The target is bacterial 4-oxalocrotonate tautomerase.

Target sequence: MPITVTTPRGELTEVGERTILPALTEALIAASGATGNAFFTRIVGGTVHVLDPSAVYAGGVNRPVVMVELKLPNIGLPDAASRAAFIAAATDIVDACAVEGHDREDTWVNILNAPDGGWGIGGVAYTGEALIAAVGAAAQLADAR

Starting minibinder: SLHERQARGFAEAFREFMREFKAEMARRGPGLSVEEFARLFIRRLREAMREFAREFRREMRRQ

A model of the two together, with the target as the first chain:
């Protein structure tokens, strides 16, 4: 489940650039009810794209915006409440990783769900049903310990 | 639904974490390096999410 952060250089602190993905990962796992789930944790990944500030635009104007994109299988964060909770948490995480004076309105968070069967891992096209089963099996193994 | 209860519980736990973390930073004052801040933020966040998970699992067993 890729988390992509795109930011102009200078909008996140130097350490914020290294911190944001671990923090967003924890927030996604917790929001999904998957804390301690080895399978779910293993498939959360992400990238930070630090761009020249001249490459970042909003409203046709060169200015800083931090963009967070979350890609999920069809069954991920399935209701409006879970999506809203992650968006709020992700925005707070960006504020904590941003330089002083970062405008909260300049943090954009988008959630994109793949259609059923459009989730490829290791050459396998997962359905939502198959992912639920894999997450459930991993949760049962953790409880058995 | 289970997803709605999970979402509400997570949102409450995360807001509480942010409030508590901001209060801790205010008490410490401006003495942390950027790296110390980052390590503390992640550690406190992981602790808070583990605590939420334990409490939510206990609540689900009662229901």
């Amino acid at each position: 489940m890729p988390i992509t952060v795109t930011t102009p250089r200078g909008e996140l602190t130097e350490v914020g650039e290294r911190t944001i993905l671990p923090a967003l990962t924890e927030a996604l796992i917790a929001a999904s009810g998957a804390t301690g789930n080895a399978f779910f944790t293993r498939i959360v990944g992400g990238t930070v794209h630090v761009l020249d500030p001249s490459a970042v635009y909003a409203g046709g104007v060169n200015r800083p915006v931090v963009m967070v994109e979350l890609k999920l299988p069809n069954i991920g964060l399935p209701d409006a409440a879970s999506r809203a909770a992650f968006i709020a948490a992700a925005t707070d995480i960006v504020d904590a990783c941003a330089v002083e004076g970062h405008d909260r309105e300049d943090t954009w968070v988008n959630i994109l769900n793949a259609p059923d069967g459009g989730w490829g891992i290791g050459g396998v096209a997962y359905t939502g049903e198959a992912l639920i089963a894999a997450v459930g099996a991993a949760a049962q193994l953790a409880d058995a310990r | 639904s289970l997803h709605e209860r999970q979402a509400r519980g997570f949102a409450e736990a995360f807001r509480e974490f942010m409030r508590e973390f901001k209060a801790e930073m205010a008490r410490r004052g401006p003495g942390l390096s950027v790296e110390e801040f980052a390590r503390l933020f992640i550690r406190r966040l992981r602790e808070a999410m583990r605590e939420f998970a334990r409490e939510f699992r206990r609540e689900m067993r009662r229901q």

All structures and binding effects described here come from computation rather than experiment.

Round 1 tries E35I+F41V+F52W, which is predicted to be damaging. In the starting binder, all three sit on helix 2: E35 forms a salt bridge with target R18, F41 rests on target A96, and F52 only grazes target A30. The variant cannot be placed reliably on the target. Losing a charge pair and shrinking a hydrophobic side chain are both plausible causes, but their effects can't be separated. The start remains the working design.

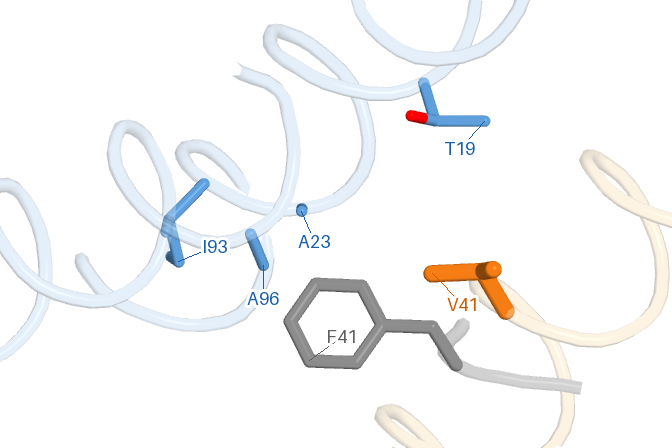
Binder F41V near target T19, A23, I93 and A96, with the old side chain in gray, the new one in orange and target residues in blue. Here and below, any dashes link polar atoms that lie close in one sampled model; a bond that most other predictions lack is treated as absent in the text.

In round 2, S1I+F10I is predicted to be damaging. Binder S1, at the chain's tip, has no lasting contact, whereas F10 on helix 1 lies against target A27, A30, A31, A85 and A89. No dependable bound structure emerges. F10I is the likelier culprit, since alanines leave room for a broad ring that isoleucine may be unable to replace.

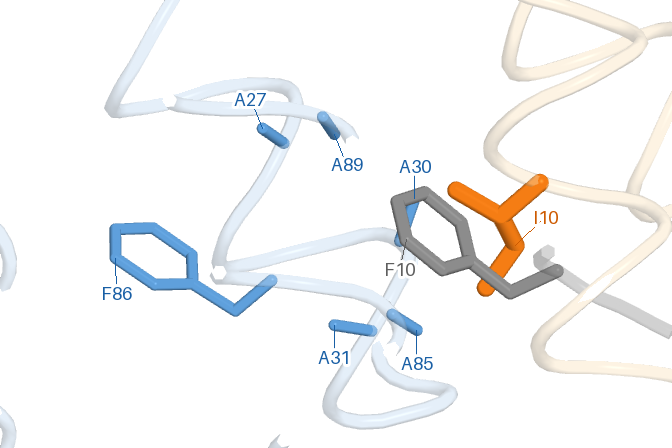
Binder F10I among target A27, A30, A31, A85, F86 and A89.

Round 3 brings A7G+F14Y+L45P, predicted to be severely damaging. Beforehand, binder A7 meets target A81 and S82, F14 meets target A89, D92 and I93, and L45 meets target A23 and E26. Afterward, the binding mode is uncertain. Glycine loosens helices and proline interrupts their backbone hydrogen bonds, so both binder helices may suffer, quite apart from any effect of tyrosine's hydroxyl.

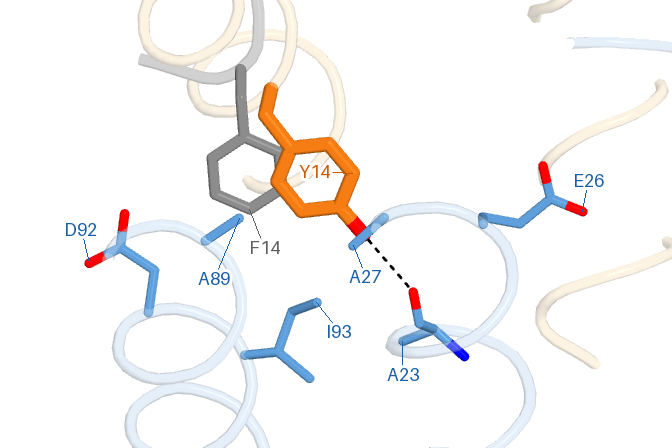
Binder F14Y with nearby target residues, including A89, D92 and I93.

The prediction for round 4, Q6D+E35Q+I42V, is that it is damaging. Binder Q6 normally hydrogen bonds to the backbone of target A30 and touches target G33, E35 pairs with target R18, and I42 covers target P22 and A23. The replacements remove a hydrogen bond donor, a charge and a methyl group, respectively. Without a trustworthy model of the new complex, it is unclear which loss matters.

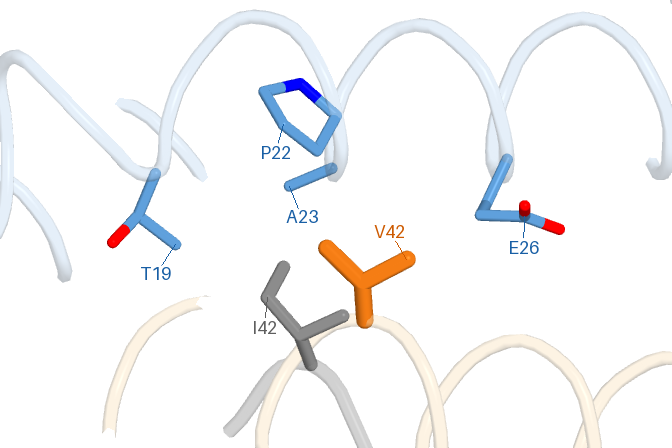
Binder I42V beside target T19, P22, A23 and E26.

H3D+M18F, in round 5, is also predicted to be damaging. On helix 1 of the working design, H3 leans on target P78 and M18 on target D92. The variant finds no convincing placement. A rigid phenyl ring with no hydrogen bond donor might be a poor neighbor for that aspartate, although the new charge at binder position 3 could also contribute.

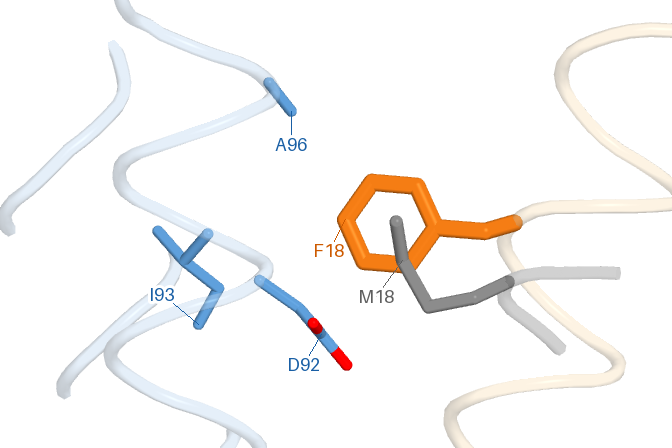
Binder M18F near target D92, I93 and A96.

Round 6 makes the single replacement R46M, predicted to be tolerated, with essentially no change. Binder R46 on helix 2 both lies against target E26 and forms a salt bridge with it. Methionine keeps the packing and gives up the charge pair, which suggests that a long side chain supplies much of what this position needs. With nothing gained, the working design keeps arginine.

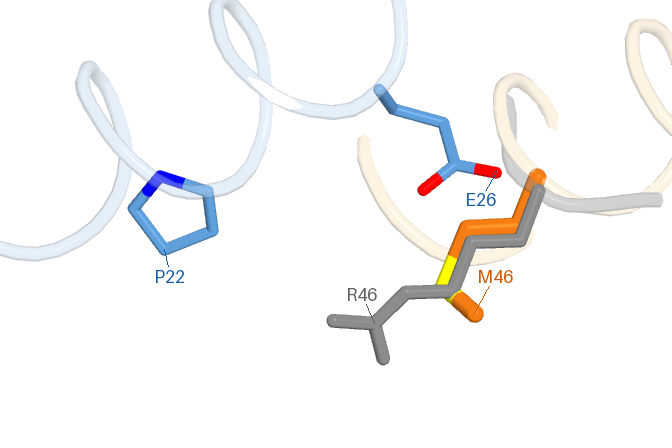
Binder R46M next to target P22 and E26.

For round 7, E4Y is predicted to be tolerated but neutral. Binder E4 on helix 1 just brushes target D79, while tyrosine settles against target A81. Elsewhere, binder R57 picks up a hydrogen bond to the backbone of target T35. These additions apparently count for little, and the replacement is not kept.

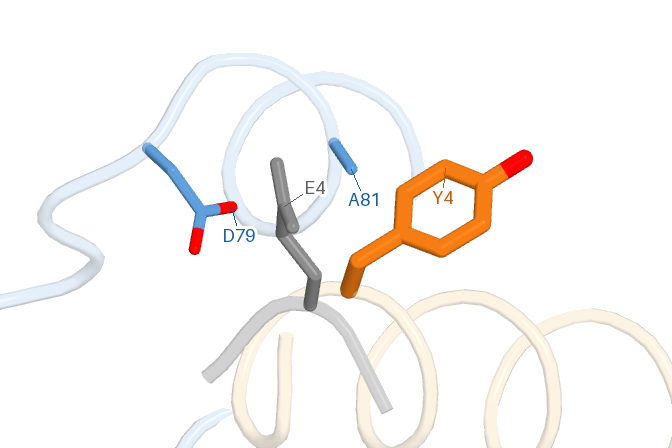
Binder E4Y with target D79 and A81.

Round 8 combines H3D+Q6D+V34P and is predicted to be tolerated, finishing about level with the working design. Binder D3 leaves target P78 and skims target D79, D6 has no stable partner, and P34 touches target V15 as valine did. Binder F10 loses target A27, but S1 reaches target P78 and L2 reaches target A31 and G33, perhaps compensating. Proline probably fits because position 34 is near the start of helix 2, where it disrupts little. None of these is adopted.

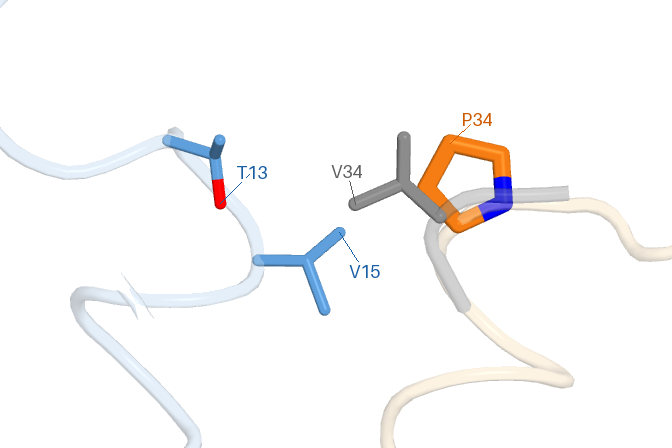
Binder V34P beside target T13 and V15.

In round 9, the pair L45A+R46A is predicted to be damaging. Binder L45 ordinarily contacts target A23 and E26, with R46 also engaging that glutamate, and the trimmed variant has no well-defined bound position. Since the salt bridge is dispensable in round 6, lost side-chain bulk in the middle of helix 2 is the more likely explanation.

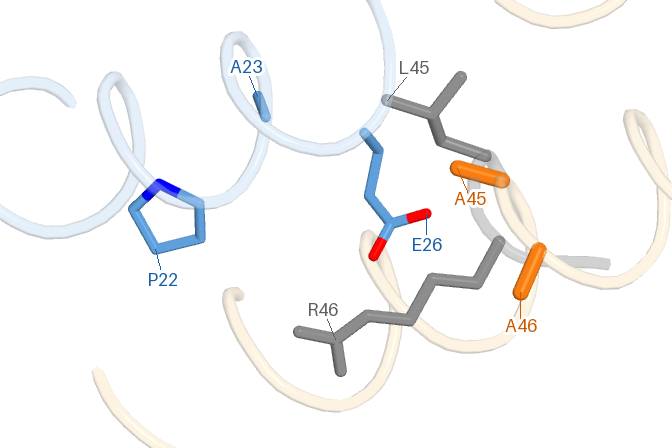
Binder L45A+R46A opposite target P22, A23 and E26.

Round 10 tests H3D+V34P+L45F, and the predicted effect is damaging. The original residues contact target P78, V15, and A23 with E26, respectively, while the new contacts can't be assigned with confidence. H3D and V34P both belong to the tolerated set of round 8, so suspicion falls on L45F. A ring may fit poorly where leucine lies against the target helix, though this replacement is not tested alone.

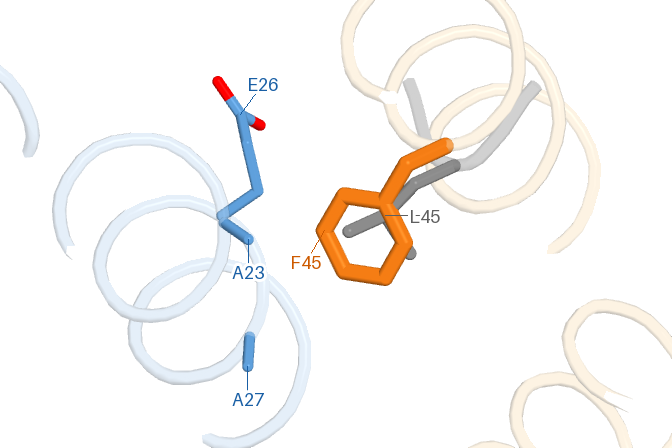
Binder L45F near target A23, E26 and A27.

With V34A+F37Y+I42F, round 11 is predicted to be advantageous. All three are on helix 2. Binder A34 touches target T13 where valine touched target V15, and Y37 reaches target A96 where phenylalanine had no regular contact. F42 retains target P22 and A23 and extends to target E26. Binder F41 and L45 both gain target I93, although L45 lets go of target E26. The helix plausibly seats better on this largely nonpolar surface, but no single replacement can take the credit. This becomes the working design.

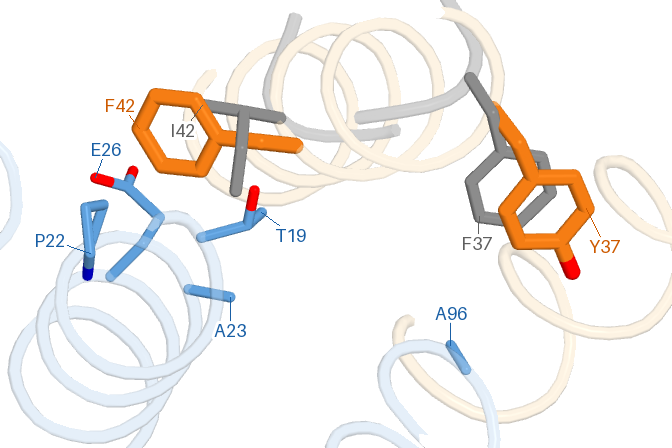
Binder I42F+F37Y with target T19, P22, A23, E26 and A96.

Against that new baseline, round 12's M18Q+F41L is predicted to be damaging. Binder Q18 keeps methionine's contact with target D92 and adds a hydrogen bond to it. L41 still touches target A96 but, unlike phenylalanine, misses target I93. One reading is that the new hydrogen bond, which must compete with water, fails to repay the lost hydrophobic packing.

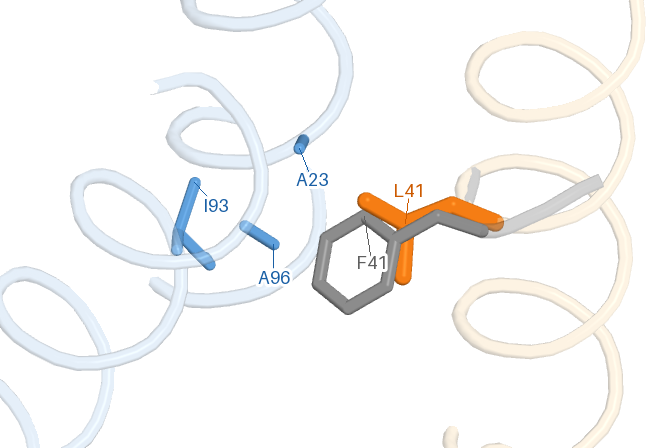
Binder F41L near target A23, I93 and A96.

Round 13 changes only F14W, which is predicted to be advantageous. Tryptophan preserves this helix 1 position's contacts with target A89, D92 and I93 and adds a hydrogen bond to D92. Binder L45 regains target E26, while F10 loses target A27. Indole seems well suited to a spot where an acid borders nonpolar residues, because it offers a wide hydrophobic face and an NH donor together. W14 is carried forward.

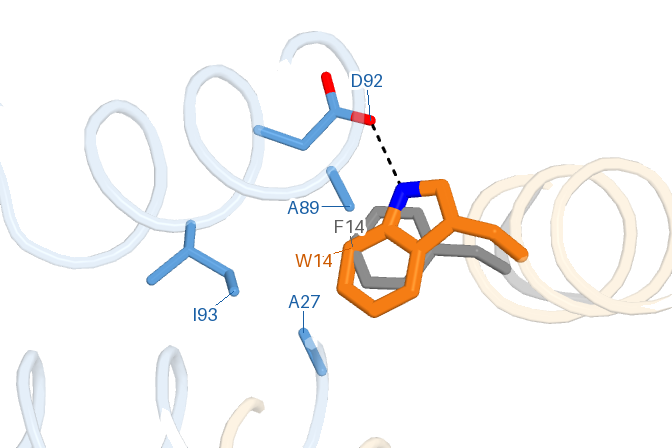
Binder F14W among target A27, A89, D92 and I93.

W14I+R57H follows in round 14 and is predicted to be very damaging. In the working design, W14 has the packing and hydrogen bond just described, and R57 on helix 2 bonds to the backbone of target T35. The variant yields no reliable complex. Isoleucine has neither the ring nor the side-chain donor, and histidine has less reach than arginine, so two separate attachment points may weaken at once.

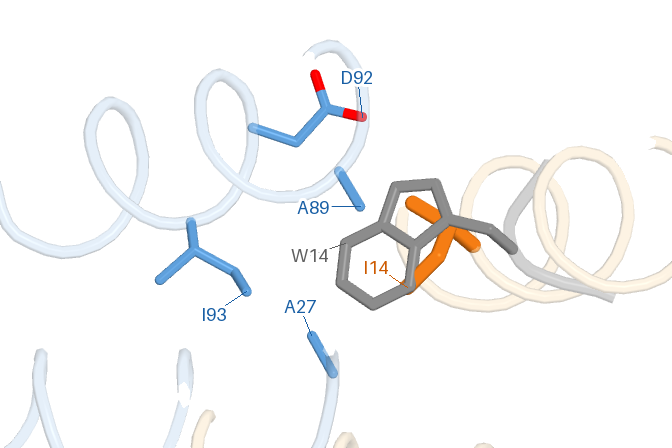
Binder W14I with target A27, A89, D92 and I93.

In round 15, Q6H+A34E is predicted to be advantageous. Binder H6 gives up glutamine's hydrogen bond to the backbone of target A30, keeps target G33 and adds target A31. E34 touches target T13, just as alanine did. A flat imidazole may sit well on those small residues, and glutamate near a helix's N-terminus can stabilize it, but the contacts don't settle which helps. Both enter the working design.

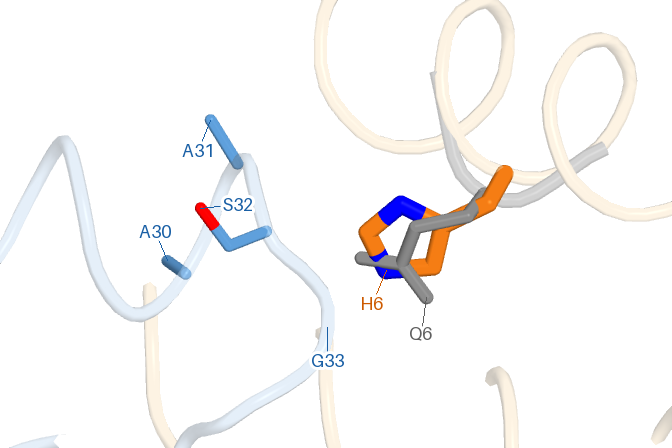
Binder Q6H beside target A30, A31, S32 and G33.

Round 16 introduces R46Y+M49N, a combination predicted to be damaging. Binder Y46 stays against target E26 without the salt bridge. N49, a turn further along helix 2, keeps methionine's contact with target A30 and bonds to the backbone of target E26, while binder R50 gains target T35. The lost charge pair alone is a weak explanation, given round 6. The cost may instead come from partly burying a polar asparagine, or from tyrosine's shape.

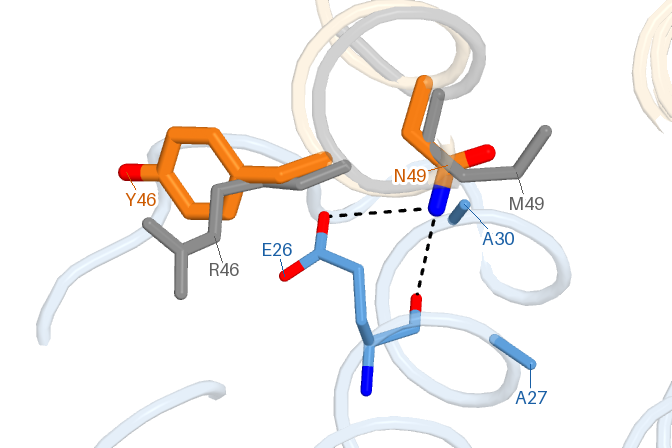
Binder M49N+R46Y opposite target E26, A27 and A30.

For W14Y+R46K in round 17, the predicted effect is strongly damaging. Binder Y14 still touches target A89 and D92, but it loses target I93 and hydrogen bonds to the backbone of A89 instead of to D92. K46 contacts target E26 with no salt bridge, despite its charge. Since methionine is tolerated at binder position 46 in an earlier design, the loss of tryptophan's particular fit is the likelier cause.

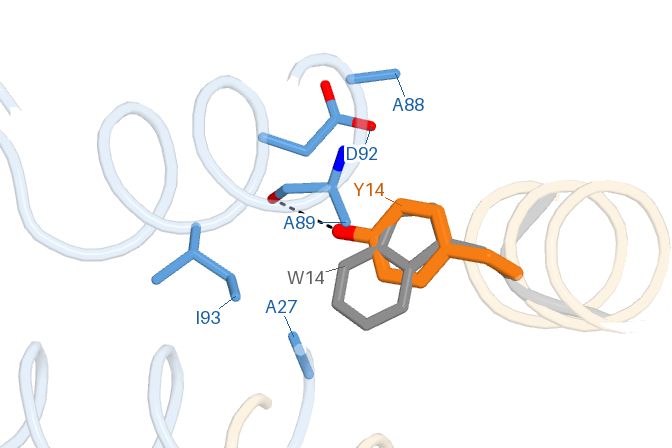
Binder W14Y near target A27, A88, A89, D92 and I93.

Round 18 pairs E4S+M18W and is predicted to be advantageous. Binder S4, like the glutamate before it, hardly reaches target D79. W18 keeps methionine's contact with target D92, donates a hydrogen bond to it and spreads onto target A96, which binder Y37 now leaves. Binder E35 trades a contact with target V15 for a restored salt bridge to target R18. Tryptophan combines a ring and a donor, where the phenylalanine and glutamine tried here each offer just one. That may explain the gain, though E4S could share in it, and both are kept.

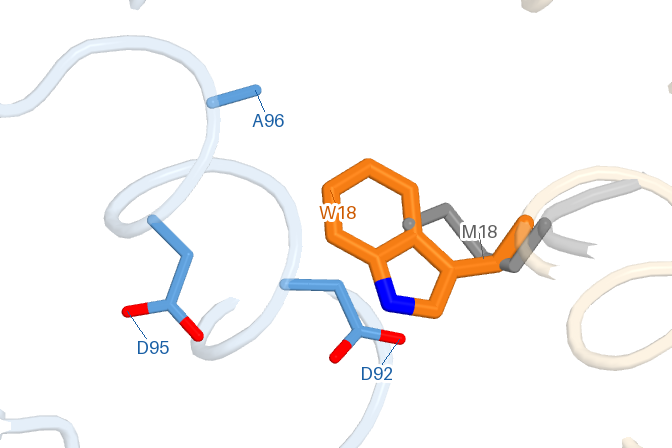
Binder M18W beside target D92, D95 and A96.

In round 19, E34W+E35Y is predicted to be highly damaging. The working design's E34 touches target T13 and its E35 pairs with target R18, whereas the variant's placement is unresolved. Two bulky aromatics remove the salt bridge and the favorable negative charge at the start of helix 2, and they may crowd the target as well. Neither is kept.

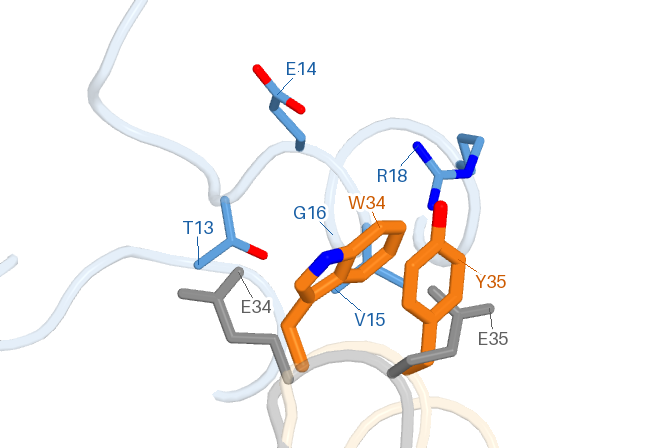
Binder E34W+E35Y, overlaid on the earlier design's pose, with target T13, E14, V15, G16 and R18.

The best design overall is the one from round 18, which carries E4S+Q6H+F14W+M18W+V34E+F37Y+I42F. It is predicted to be far better than the start, and its interface is modelled with confidence.

Final sequence: SLHSRHARGFAEAWREFWREFKAEMARRGPGLSEEEYARLFFRRLREAMREFAREFRREMRRQ

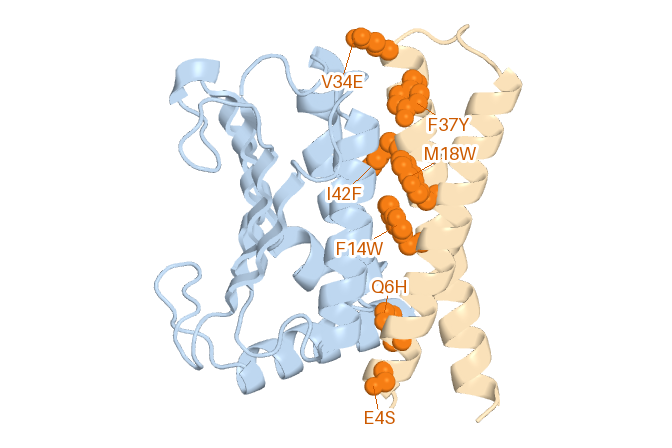
The whole final complex, with the target in pale blue, the binder in pale orange and side chains that differ from the start as orange spheres.

The predictions favor a binder that covers this target's alanine-rich helices with large hydrophobic side chains and offers hydrogen bond donors to target D92. On binder helix 1, the clearest preference is tryptophan at 14, the only advantageous replacement made alone, which spans target A89 and I93 while bonding to D92. A second tryptophan at 18, phenylalanine at 10 over the target's alanine cluster, and histidine at 6 beside target A31 and G33 are supported by combined replacements.

On binder helix 2, the favored set is F41 against target I93 and A96, F42 over target P22 and A23, leucine at 45 and methionine at 49. Glutamates at 34 and 35 suit the start of the helix, with E35 facing target R18. Binder position 46 appears to need a long side chain more than a charge, and in the final model binder R50 supplies the salt bridge to target E26. Binder R57 holds the far end through the backbone of target T35, while binder positions 3, 4 and 34 allow some variation.

The predictions argue against shrinking the binder's aromatics at 10, 14 and 41, putting tyrosine at 14, replacing L45, placing glycine or proline within the helices, or loading 34 and 35 with aromatics, although each warning rests on replacements made in groups. They also give no reason to chase hydrogen bonds for their own sake: the variants carrying Q18, N49 and Y14 each form a new one and still fare worse. A hydrogen bond looks most useful here when the hydrophobic packing around it is preserved.